# A nanobody against a bacterial acyltransferase domain protein

The target is a bacterial phospholipid/glycerol acyltransferase domain-containing protein.

Target sequence: MRTNYTRREEGEYNLFRTLFQKFVCTGLYATYCKTVFDLKIEGYREELKDKKFIVAGNHISAIDPFLVPHAIKKPVAFMAKKELFEGFWSRLYMDFLGAFAVDRDKLGVSTIKTALTIKNTNWTLGFFPQGTRQQKEEFSNITRGFATLAKATKCDILPVAIIGADEKSRHPFKSKIILKIGKLIPYSNNIDEMVDQWGDAISKLTGTKYTPRNKE

Starting nanobody, numbered sequentially: QVQLQESGGGLVQAGGSLRLSCAASERTDGIVEIGWFRQGPGKEREFAAAIALYVGSTYYADSVKGRFTISRDNDKNTVYLQMNSLKPDDTAVYYCAAALLLYLNGPPRPEYFDYWGQGTQVTVSS

Predicted structure:
């Protein structure tokens, strides 16, 4: 069933979509990465099974959205740029994965309601707050959208660092891909603090440098 | 489609208080932010306070921080602006405005708001 890119109903997060995402993420991508890149998951804790959170990862490769659901053992509805829903094939693929469209700079009611709807399902909201910018030694261009939605949904934020997945530097059977699951960032009323706490968490987990928005 | 009606304006002495109300004529499901703007004599319209309805965040201009409080009731149809410790400089027409998009960067600006009320006069005497 096709719906608009910013609004999804609770029934769209059904058993079929859950099993489809699990097959793609764990059955295909994680299995391949375990074999070829010695994929390792660090920091998973059983208490995460019973907690409601949103997951926010750094974004360094095209395979990142498929590794995160495997790492946290939950289906993830990723927020994606609305431009990814413009092509017929990319739209179809995003639709099957349960992704929904977001604008980085502004939120409409449809996107906010979709985030609230996903909270009421067994699915987890997922974000890549860095957007599409290349991250080398430091990063500072963190969007507020994920933290604004965390406040709206009253969910803690689970940082997940993705290491070694960059296509240019990884080598089959020689390189290792590691996903590190950080400590939950408590929900707060201060959006900029949540953004900075996420930046600091990713910096610590990856060894990259984060420049907070308040010091720019 | 949405009509906003302000009420609660009037004349008050310096140091006094007023509570402005903004009522929507219809359901507000599409509205993500409601704000108050004011325009003093010979001045441009300026931001006073805003509330992001689904997020719950409130924002205040520096000139009113600590004196004004924006809030809403549980039914989402009415937003209030409690104005305490009023000064003659607060004299203005106060406008209620509603937005369909929540802009995430920078302070609320008049061009971000899609629906406007007619305004209510607040006059603060010395």
């Amino acid at each position: 069933m096709r719906t608009n890119y910013t609004r999804r109903e609770e029934g769209e997060y059904n058993l079929f979509r859950t099993l489809f995402q699990k097959f793609v993420c764990t059955g295909l991508y994680a299995t391949y990465c375990k074999t070829v890149f010695d994929l390792k998951i660090e920091g998973y804790r059983e208490e995460l099974k019973d907690k409601k959170f949103i997951v926010a990862g750094n974004h360094i490769s095209a395979i990142d959205p498929f590794l995160v659901p495997h790492a946290i053992k939950k289906p993830v509805a990723f927020m994606a740029k609305k431009e990814l829903f413009e092509g017929f094939w990319s739209r179809l693929y995003m639709d099957f994965l349960g992704a929904f469209a977001v604008d980085r700079d502004k939120l409409g009611v449809s996107t906010i309601k979709t985030a609230l709807t996903i909270k009421n399902t067994n699915w987890t909201l997922g974000f890549f707050p860095q957007g599409t910018r290349q991250q080398k030694e430091e990063f500072s261009n963190i969007t507020r959208g994920f933290a604004t939605l965390a406040k709206a949904t009253k969910c803690d934020i689970l940082p997940v660092a993705i290491i070694g997945a960059d296509e240019k530097s990884r080598h089959p059977f020689k390189s290792k891909i590691i996903l590190k699951i950080g400590k939950l960032i408590p929900y707060s009323n201060n959006i900029d603090e949540m953004v900075d706490q996420w930046g600091d968490a990713i910096s610590k987990l990856t060894g990259t440098k984060y420049t907070p928005r308040n010091k720019e | 489609q949405v009509q906003l009606q302000e009420s609660g304006g009037g004349l008050v002495q310096a140091g006094g208080s007023l509570r402005l109300s903004c009522a929507a004529s219809e359901r507000t499901d599409g509205i993500v932010e409601i704000g108050w703007f004011r325009q003093g004599p010979g001045k441009e319209r300026e931001f006073a306070a805003a509330i992001a309805l689904y997020v719950g965040s409130t924002y205040y201009a520096d000139s009113v921080k600590g004196r004004f409080t924006i809030s809403r009731d549980n039914d989402k149809n009415t937003v209030y602006l409690q104005m305490n410790s009023l000064k003659p400089d607060d004299t203005a027409v106060y406008y209620c405005a509603a937005a369909l998009l929540l802009y995430l960067n920078g302070p609320p600006r008049p061009e971000y708001f899609d629906y406007w009320g007619q305004g209510t006069q607040v006059t603060v005497s010395s």

All structures and effects on binding are computed by a model, not measured.

## CDR3 and the target's loops

Round 1 is Leu100Arg/Leu101Trp/Asn105Glu, in the binder's CDR3. Leu100 grazes target residues 107–109, Leu101 packs against target Lys106, and Asn105 hydrogen-bonds to target Asp105. Predicted binding is improved, and all three are kept. Arg100 remains peripheral, Trp101 spreads across the target's Lys106, Leu107 and Gly108, and Glu105 forms a salt bridge with its Arg213. Broader packing and charge pairing may both contribute.

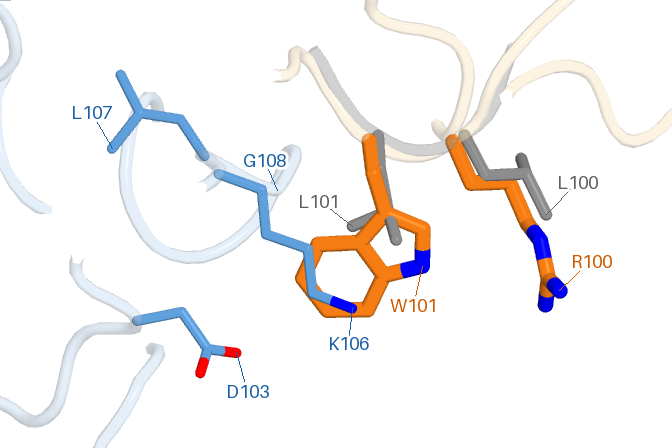
Leu100Arg and Leu101Trp near target Lys106, Leu107 and Gly108, with old side chains gray, new ones orange and target residues blue. Throughout, dashed lines are the polar contacts of just the one model drawn; a bond that most other predictions lack is treated as absent in the text.

Round 2, Asp114Ser, changes a CDR3 residue with no stable target contact. Predicted binding is unchanged, so Asp114 stays. Serine makes no lasting contact either.

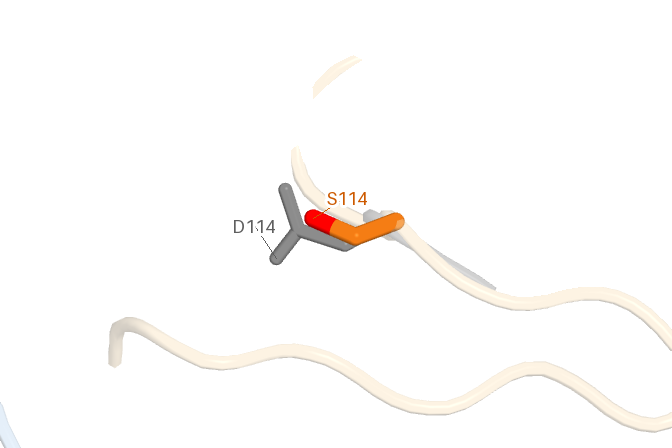
Asp114Ser, with no target residue close enough to draw.

Round 3, Glu105Tyr, replaces the partner of target Arg213. Predicted affinity falls sharply, and the model cannot place the binder reliably. A bulky, neutral ring cannot form the salt bridge, which suggests that the charge matters.

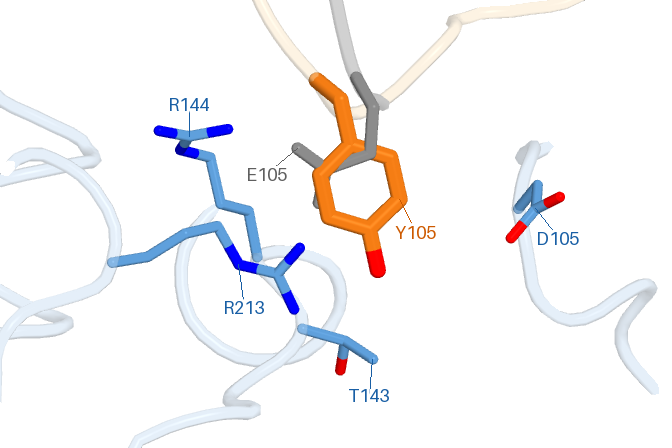
Glu105Tyr beside target Asp105, Arg144 and Arg213.

Round 4 is Val55Ile/Arg100Pro/Glu105Asn. Val55, in CDR2, packs against target Thr148 and Lys151, Arg100 is peripheral, and Glu105 pairs with Arg213. The predicted effect is strongly negative. Ile55 trades Thr148 for Ala152, binder Val32 gains target Ile112, and Pro100 and Asn105 only brush the target. The lost salt bridge is a plausible cause, though proline may also constrain the loop.

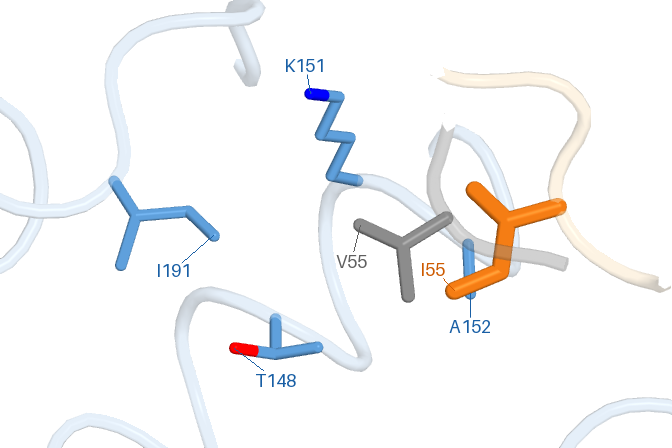
Val55Ile near target Thr148, Lys151 and Ala152.

## CDR1, CDR2 and the target's helices

Round 5, Gly30Leu, alters a CDR1 residue that lightly touches target Val109. Predicted binding is stronger, and Leu30 joins the best design so far. Leucine touches Val109 just as lightly, so the contacts do not explain the gain.

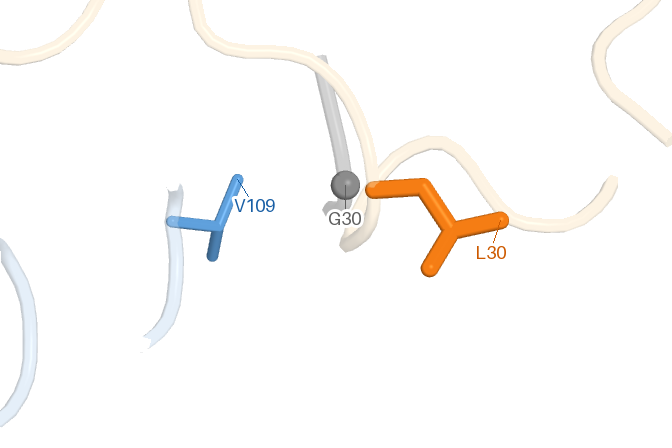
Gly30Leu beside target Val109.

Round 6 is Tyr54Gln/Val55Asp/Ser57Trp, all in CDR2. Tyr54 lies against target Val109, Ile112 and Lys113, Val55 against Thr148 and Lys151, and Ser57 hydrogen-bonds to Lys151. Predicted binding is greatly reduced, with no dependable pose. Polar side chains probably suit these greasy helical surfaces poorly, and tryptophan may be too large for the serine's place.

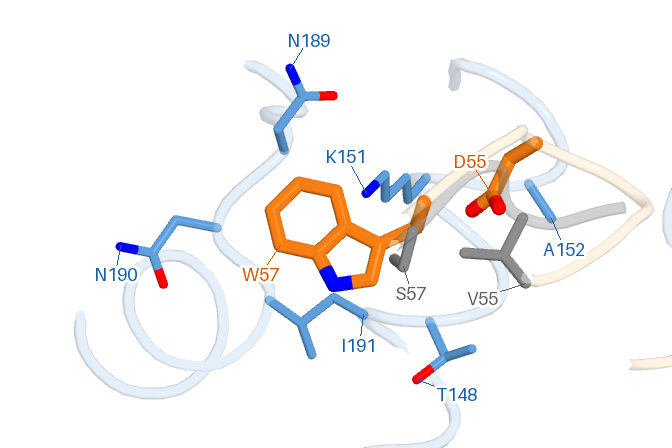
Val55Asp and Ser57Trp, laid onto the earlier pose, near target Thr148, Lys151 and Ala152.

Round 7 is Tyr54Met/Leu102Gln/Tyr103Glu. Tyr54 covers the target's Val109 helix, Leu102 makes a backbone-to-backbone hydrogen bond with its Leu107, and Tyr103 rests on its Lys106. Predicted affinity falls steeply, and the binder's position becomes uncertain. Losing two aromatic rings and a leucine may remove too much packing, but the effects cannot be separated.

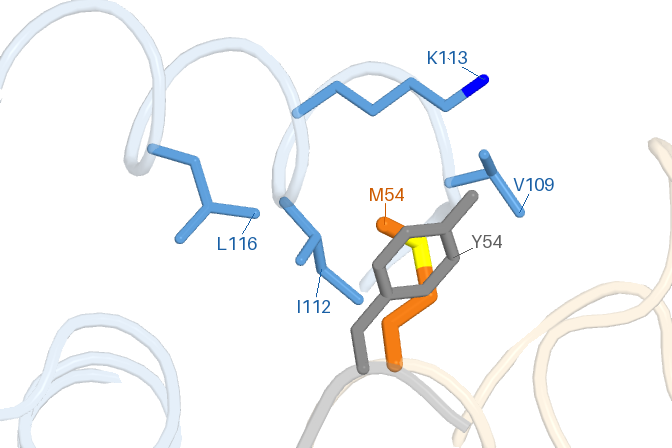
Tyr54Met near target Val109, Ile112 and Lys113.

## Where CDR2 and CDR3 meet the target

Round 8 is Tyr54Phe/Trp101Tyr/Glu105Asn. Tyr54 sits on the Val109 helix and Trp101 on target residues 106–108, while Glu105 pairs with Arg213 and now also leans on Arg144. Predicted binding is weaker. Phe54 keeps only Ile112, Tyr101 loses Leu107, and Asn105 hydrogen-bonds to target Asp105 in place of the salt bridge. Binder Leu104 also loses Lys106 and Thr148. A new backbone hydrogen bond between Val55 and target Lys151 apparently cannot make up the difference.

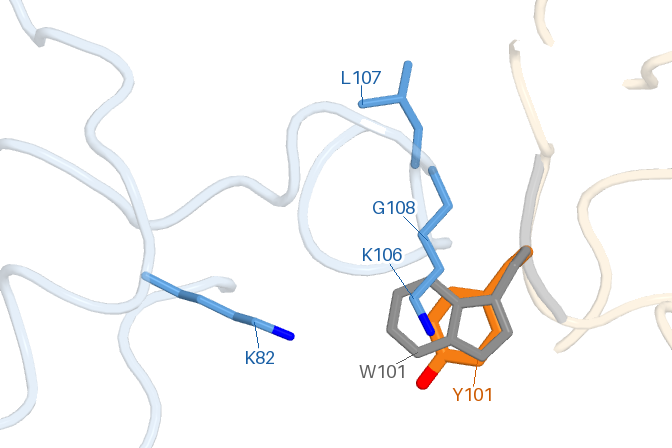
Trp101Tyr near target Lys106, Leu107 and Gly108.

Round 9, Leu102Val, shortens the residue whose backbone bonds to target Leu107. The predicted effect is large and negative. That bond survives, but the one between binder Ser57 and target Lys151 disappears. Valine, short and branched close to the backbone, may fill the space poorly and shift how the binder sits.

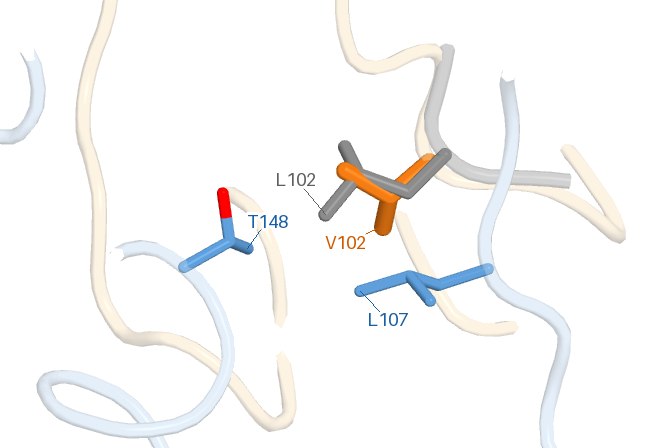
Leu102Val between target Leu107 and Thr148.

Round 10 makes Trp101Tyr alone, at the ring covering target residues 106–108. Predicted binding is essentially unchanged, and Trp101 stays. Tyrosine loses Leu107 but holds Lys106 and Gly108, so either ring seems adequate. This points to the other two replacements as the source of the loss in round 8.

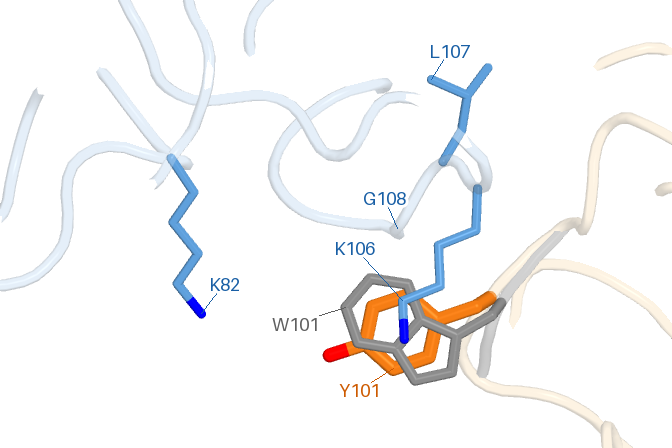
Trp101Tyr near target Lys106, Leu107 and Gly108.

Round 11 is Asp29Asn/Val32Phe/Tyr54Lys. In CDR1, Asp29 skims target Val109 and Lys113, and Val32 packs against Gly108 and Val109. Tyr54 lies on the neighboring helical surface. Predicted binding is much weaker, and no convincing complex emerges. Phenylalanine may crowd the site, while lysine would bring positive charge to a hydrophobic patch beside target Lys113.

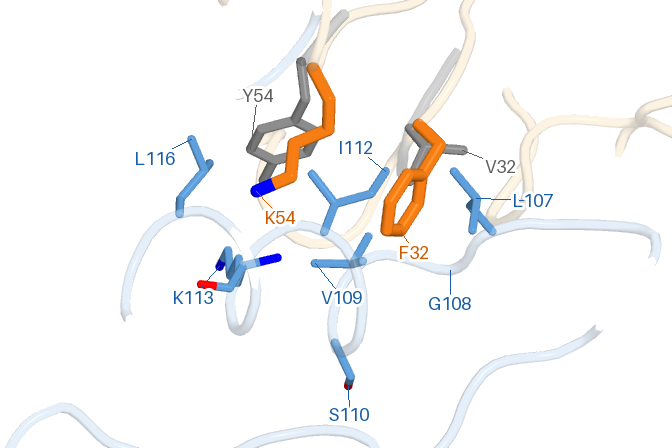
Val32Phe and Tyr54Lys, laid onto the earlier pose, near target Val109, Ile112 and Lys113.

Round 12 is Val55Ile/Trp101Tyr/Glu105Asn. The original residues contact target Thr148 and Lys151, residues 106–108, and Arg144 and Arg213, respectively. Predicted affinity falls a long way. Ile55 moves to Leu116 and Ala152, Tyr101 keeps the loop contacts, and Asn105 hydrogen-bonds to the Arg144 backbone. Every round that removes Glu105 lowers predicted binding, making the salt bridge the leading suspect.

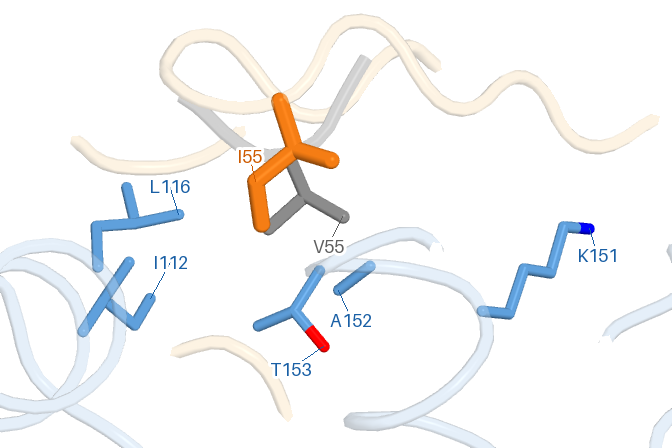
Val55Ile near target Leu116, Lys151 and Ala152, with the old binder laid onto the new pose.

Round 13 is Arg100Ser/Leu102Glu/Leu104Ile. Arg100 is peripheral, and Leu102 bonds to the target's Leu107 backbone. Leu104 packs against target residues 105–107, Gly145 and Thr148, with backbone hydrogen bonds to Asp105 and Arg144. Predicted binding is severely reduced, leaving the pose unresolved. Glutamate may bury a charge, and isoleucine may not fit the space that leucine fills.

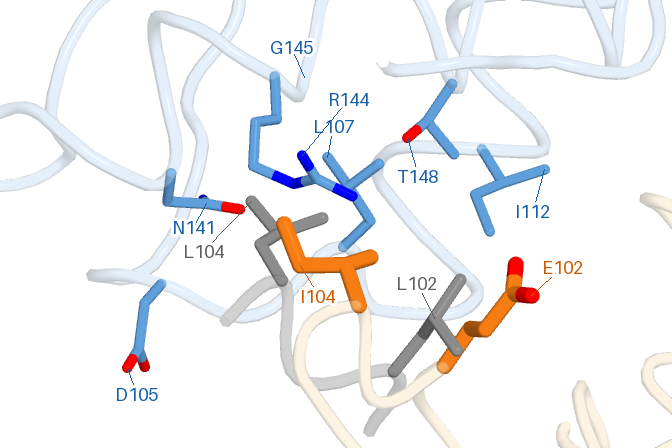
Leu102Glu and Leu104Ile near target Asp105, Leu107, Arg144 and Thr148.

## The surface around target Val109 and Ile112

Round 14 is Val32Ile/Val55Ile/Leu102Phe. Val32 touches target Gly108 and Val109, Val55 touches Thr148 and Lys151, and Leu102 bonds to the Leu107 backbone. The predicted effect is positive, and all three are carried forward. Both isoleucines now also reach target Ile112, and Phe102 adds packing against Thr148, although Tyr54 loses Lys113. Together, the larger hydrophobic side chains probably fill the interface better. Ile55 also appeared in rounds 4 and 12, but there Glu105 was missing.

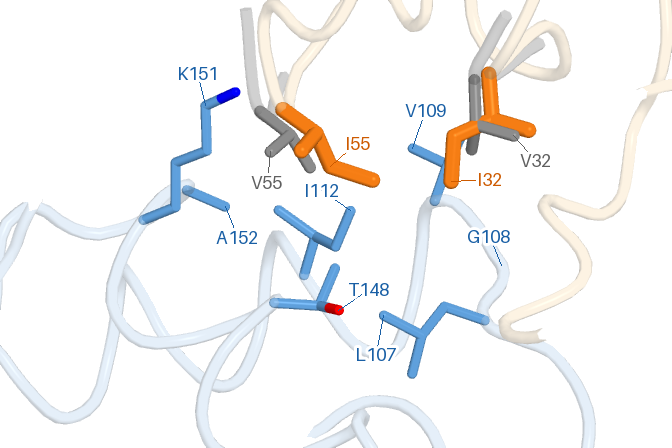
Val32Ile and Val55Ile around target Val109, Ile112, Thr148 and Lys151.

Round 15, Tyr54Arg, replaces the ring lying on target Val109 and Ile112. Predicted affinity falls drastically, and the model finds no trustworthy arrangement. A flexible, charged side chain is probably a poor cover for this patch, especially near target Lys113.

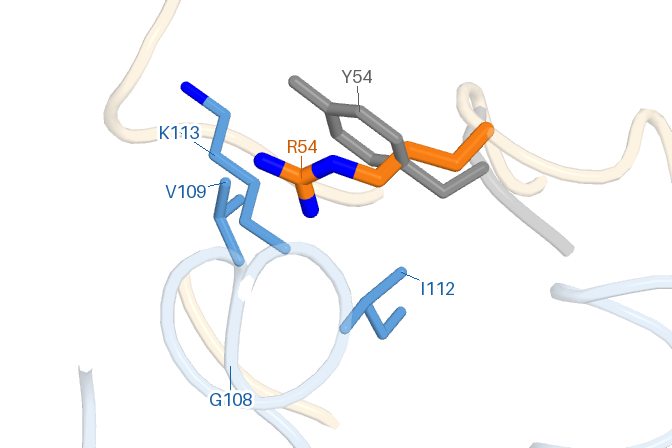
Tyr54Arg, laid onto the earlier pose, near target Val109, Ile112 and Lys113.

Round 16 is Leu30Tyr/Ala52Ser/Asp114Ser. Leu30 grazes target Val109, while Ala52 and Asp114 have no persistent contacts. Predicted binding stays about the same, and none is kept. The new residues are equally peripheral, which may explain the tolerance, although binder Leu104 loses its contact with target Lys106.

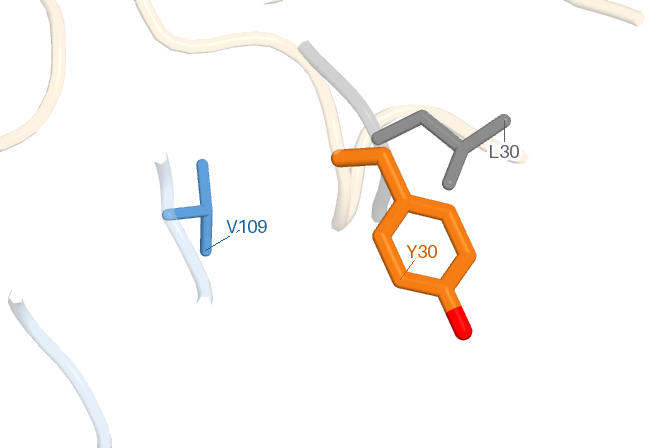
Leu30Tyr beside target Val109.

## What the target wants from a binder

The best design overall comes from round 14 and carries Gly30Leu/Val32Ile/Val55Ile/Leu100Arg/Leu101Trp/Leu102Phe/Asn105Glu. Its predicted binding is much stronger than that of the starting nanobody, with moderate confidence in the modelled interface.

Final sequence: QVQLQESGGGLVQAGGSLRLSCAASERTDLIIEIGWFRQGPGKEREFAAAIALYIGSTYYADSVKGRFTISRDNDKNTVYLQMNSLKPDDTAVYYCAAARWFYLEGPPRPEYFDYWGQGTQVTVSS

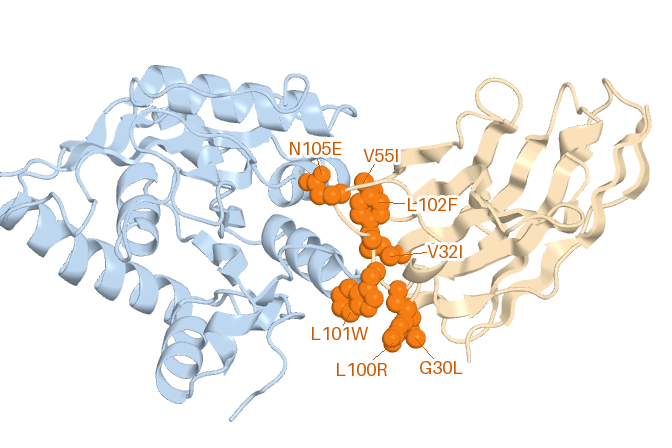
The final complex, with the target pale blue, the binder pale orange and side chains that differ from the start as orange spheres.

The predictions favor a CDR3 that follows the target's 105–108 loop, held by backbone hydrogen bonds from binder residues 102 and 104. They favor tryptophan or tyrosine at 101, a large hydrophobic residue at 102, and glutamate at 105 to pair with target Arg213. Tyr103 and Leu104 are worth keeping, though neither is changed alone.

On the helices, the predictions favor binder Tyr54 over target Val109 and Ile112, isoleucines at 32 and 55 reaching Ile112, and Ser57 bonding to Lys151. Leucine outperforms glycine at 30 for unclear reasons, and tyrosine seems comparable.

The clearest things to avoid are a neutral residue at 105, valine at 102 and arginine at 54. Other polar or charged replacements at 54, 55 and 102 also lower predicted binding, though only ever in combination with further changes.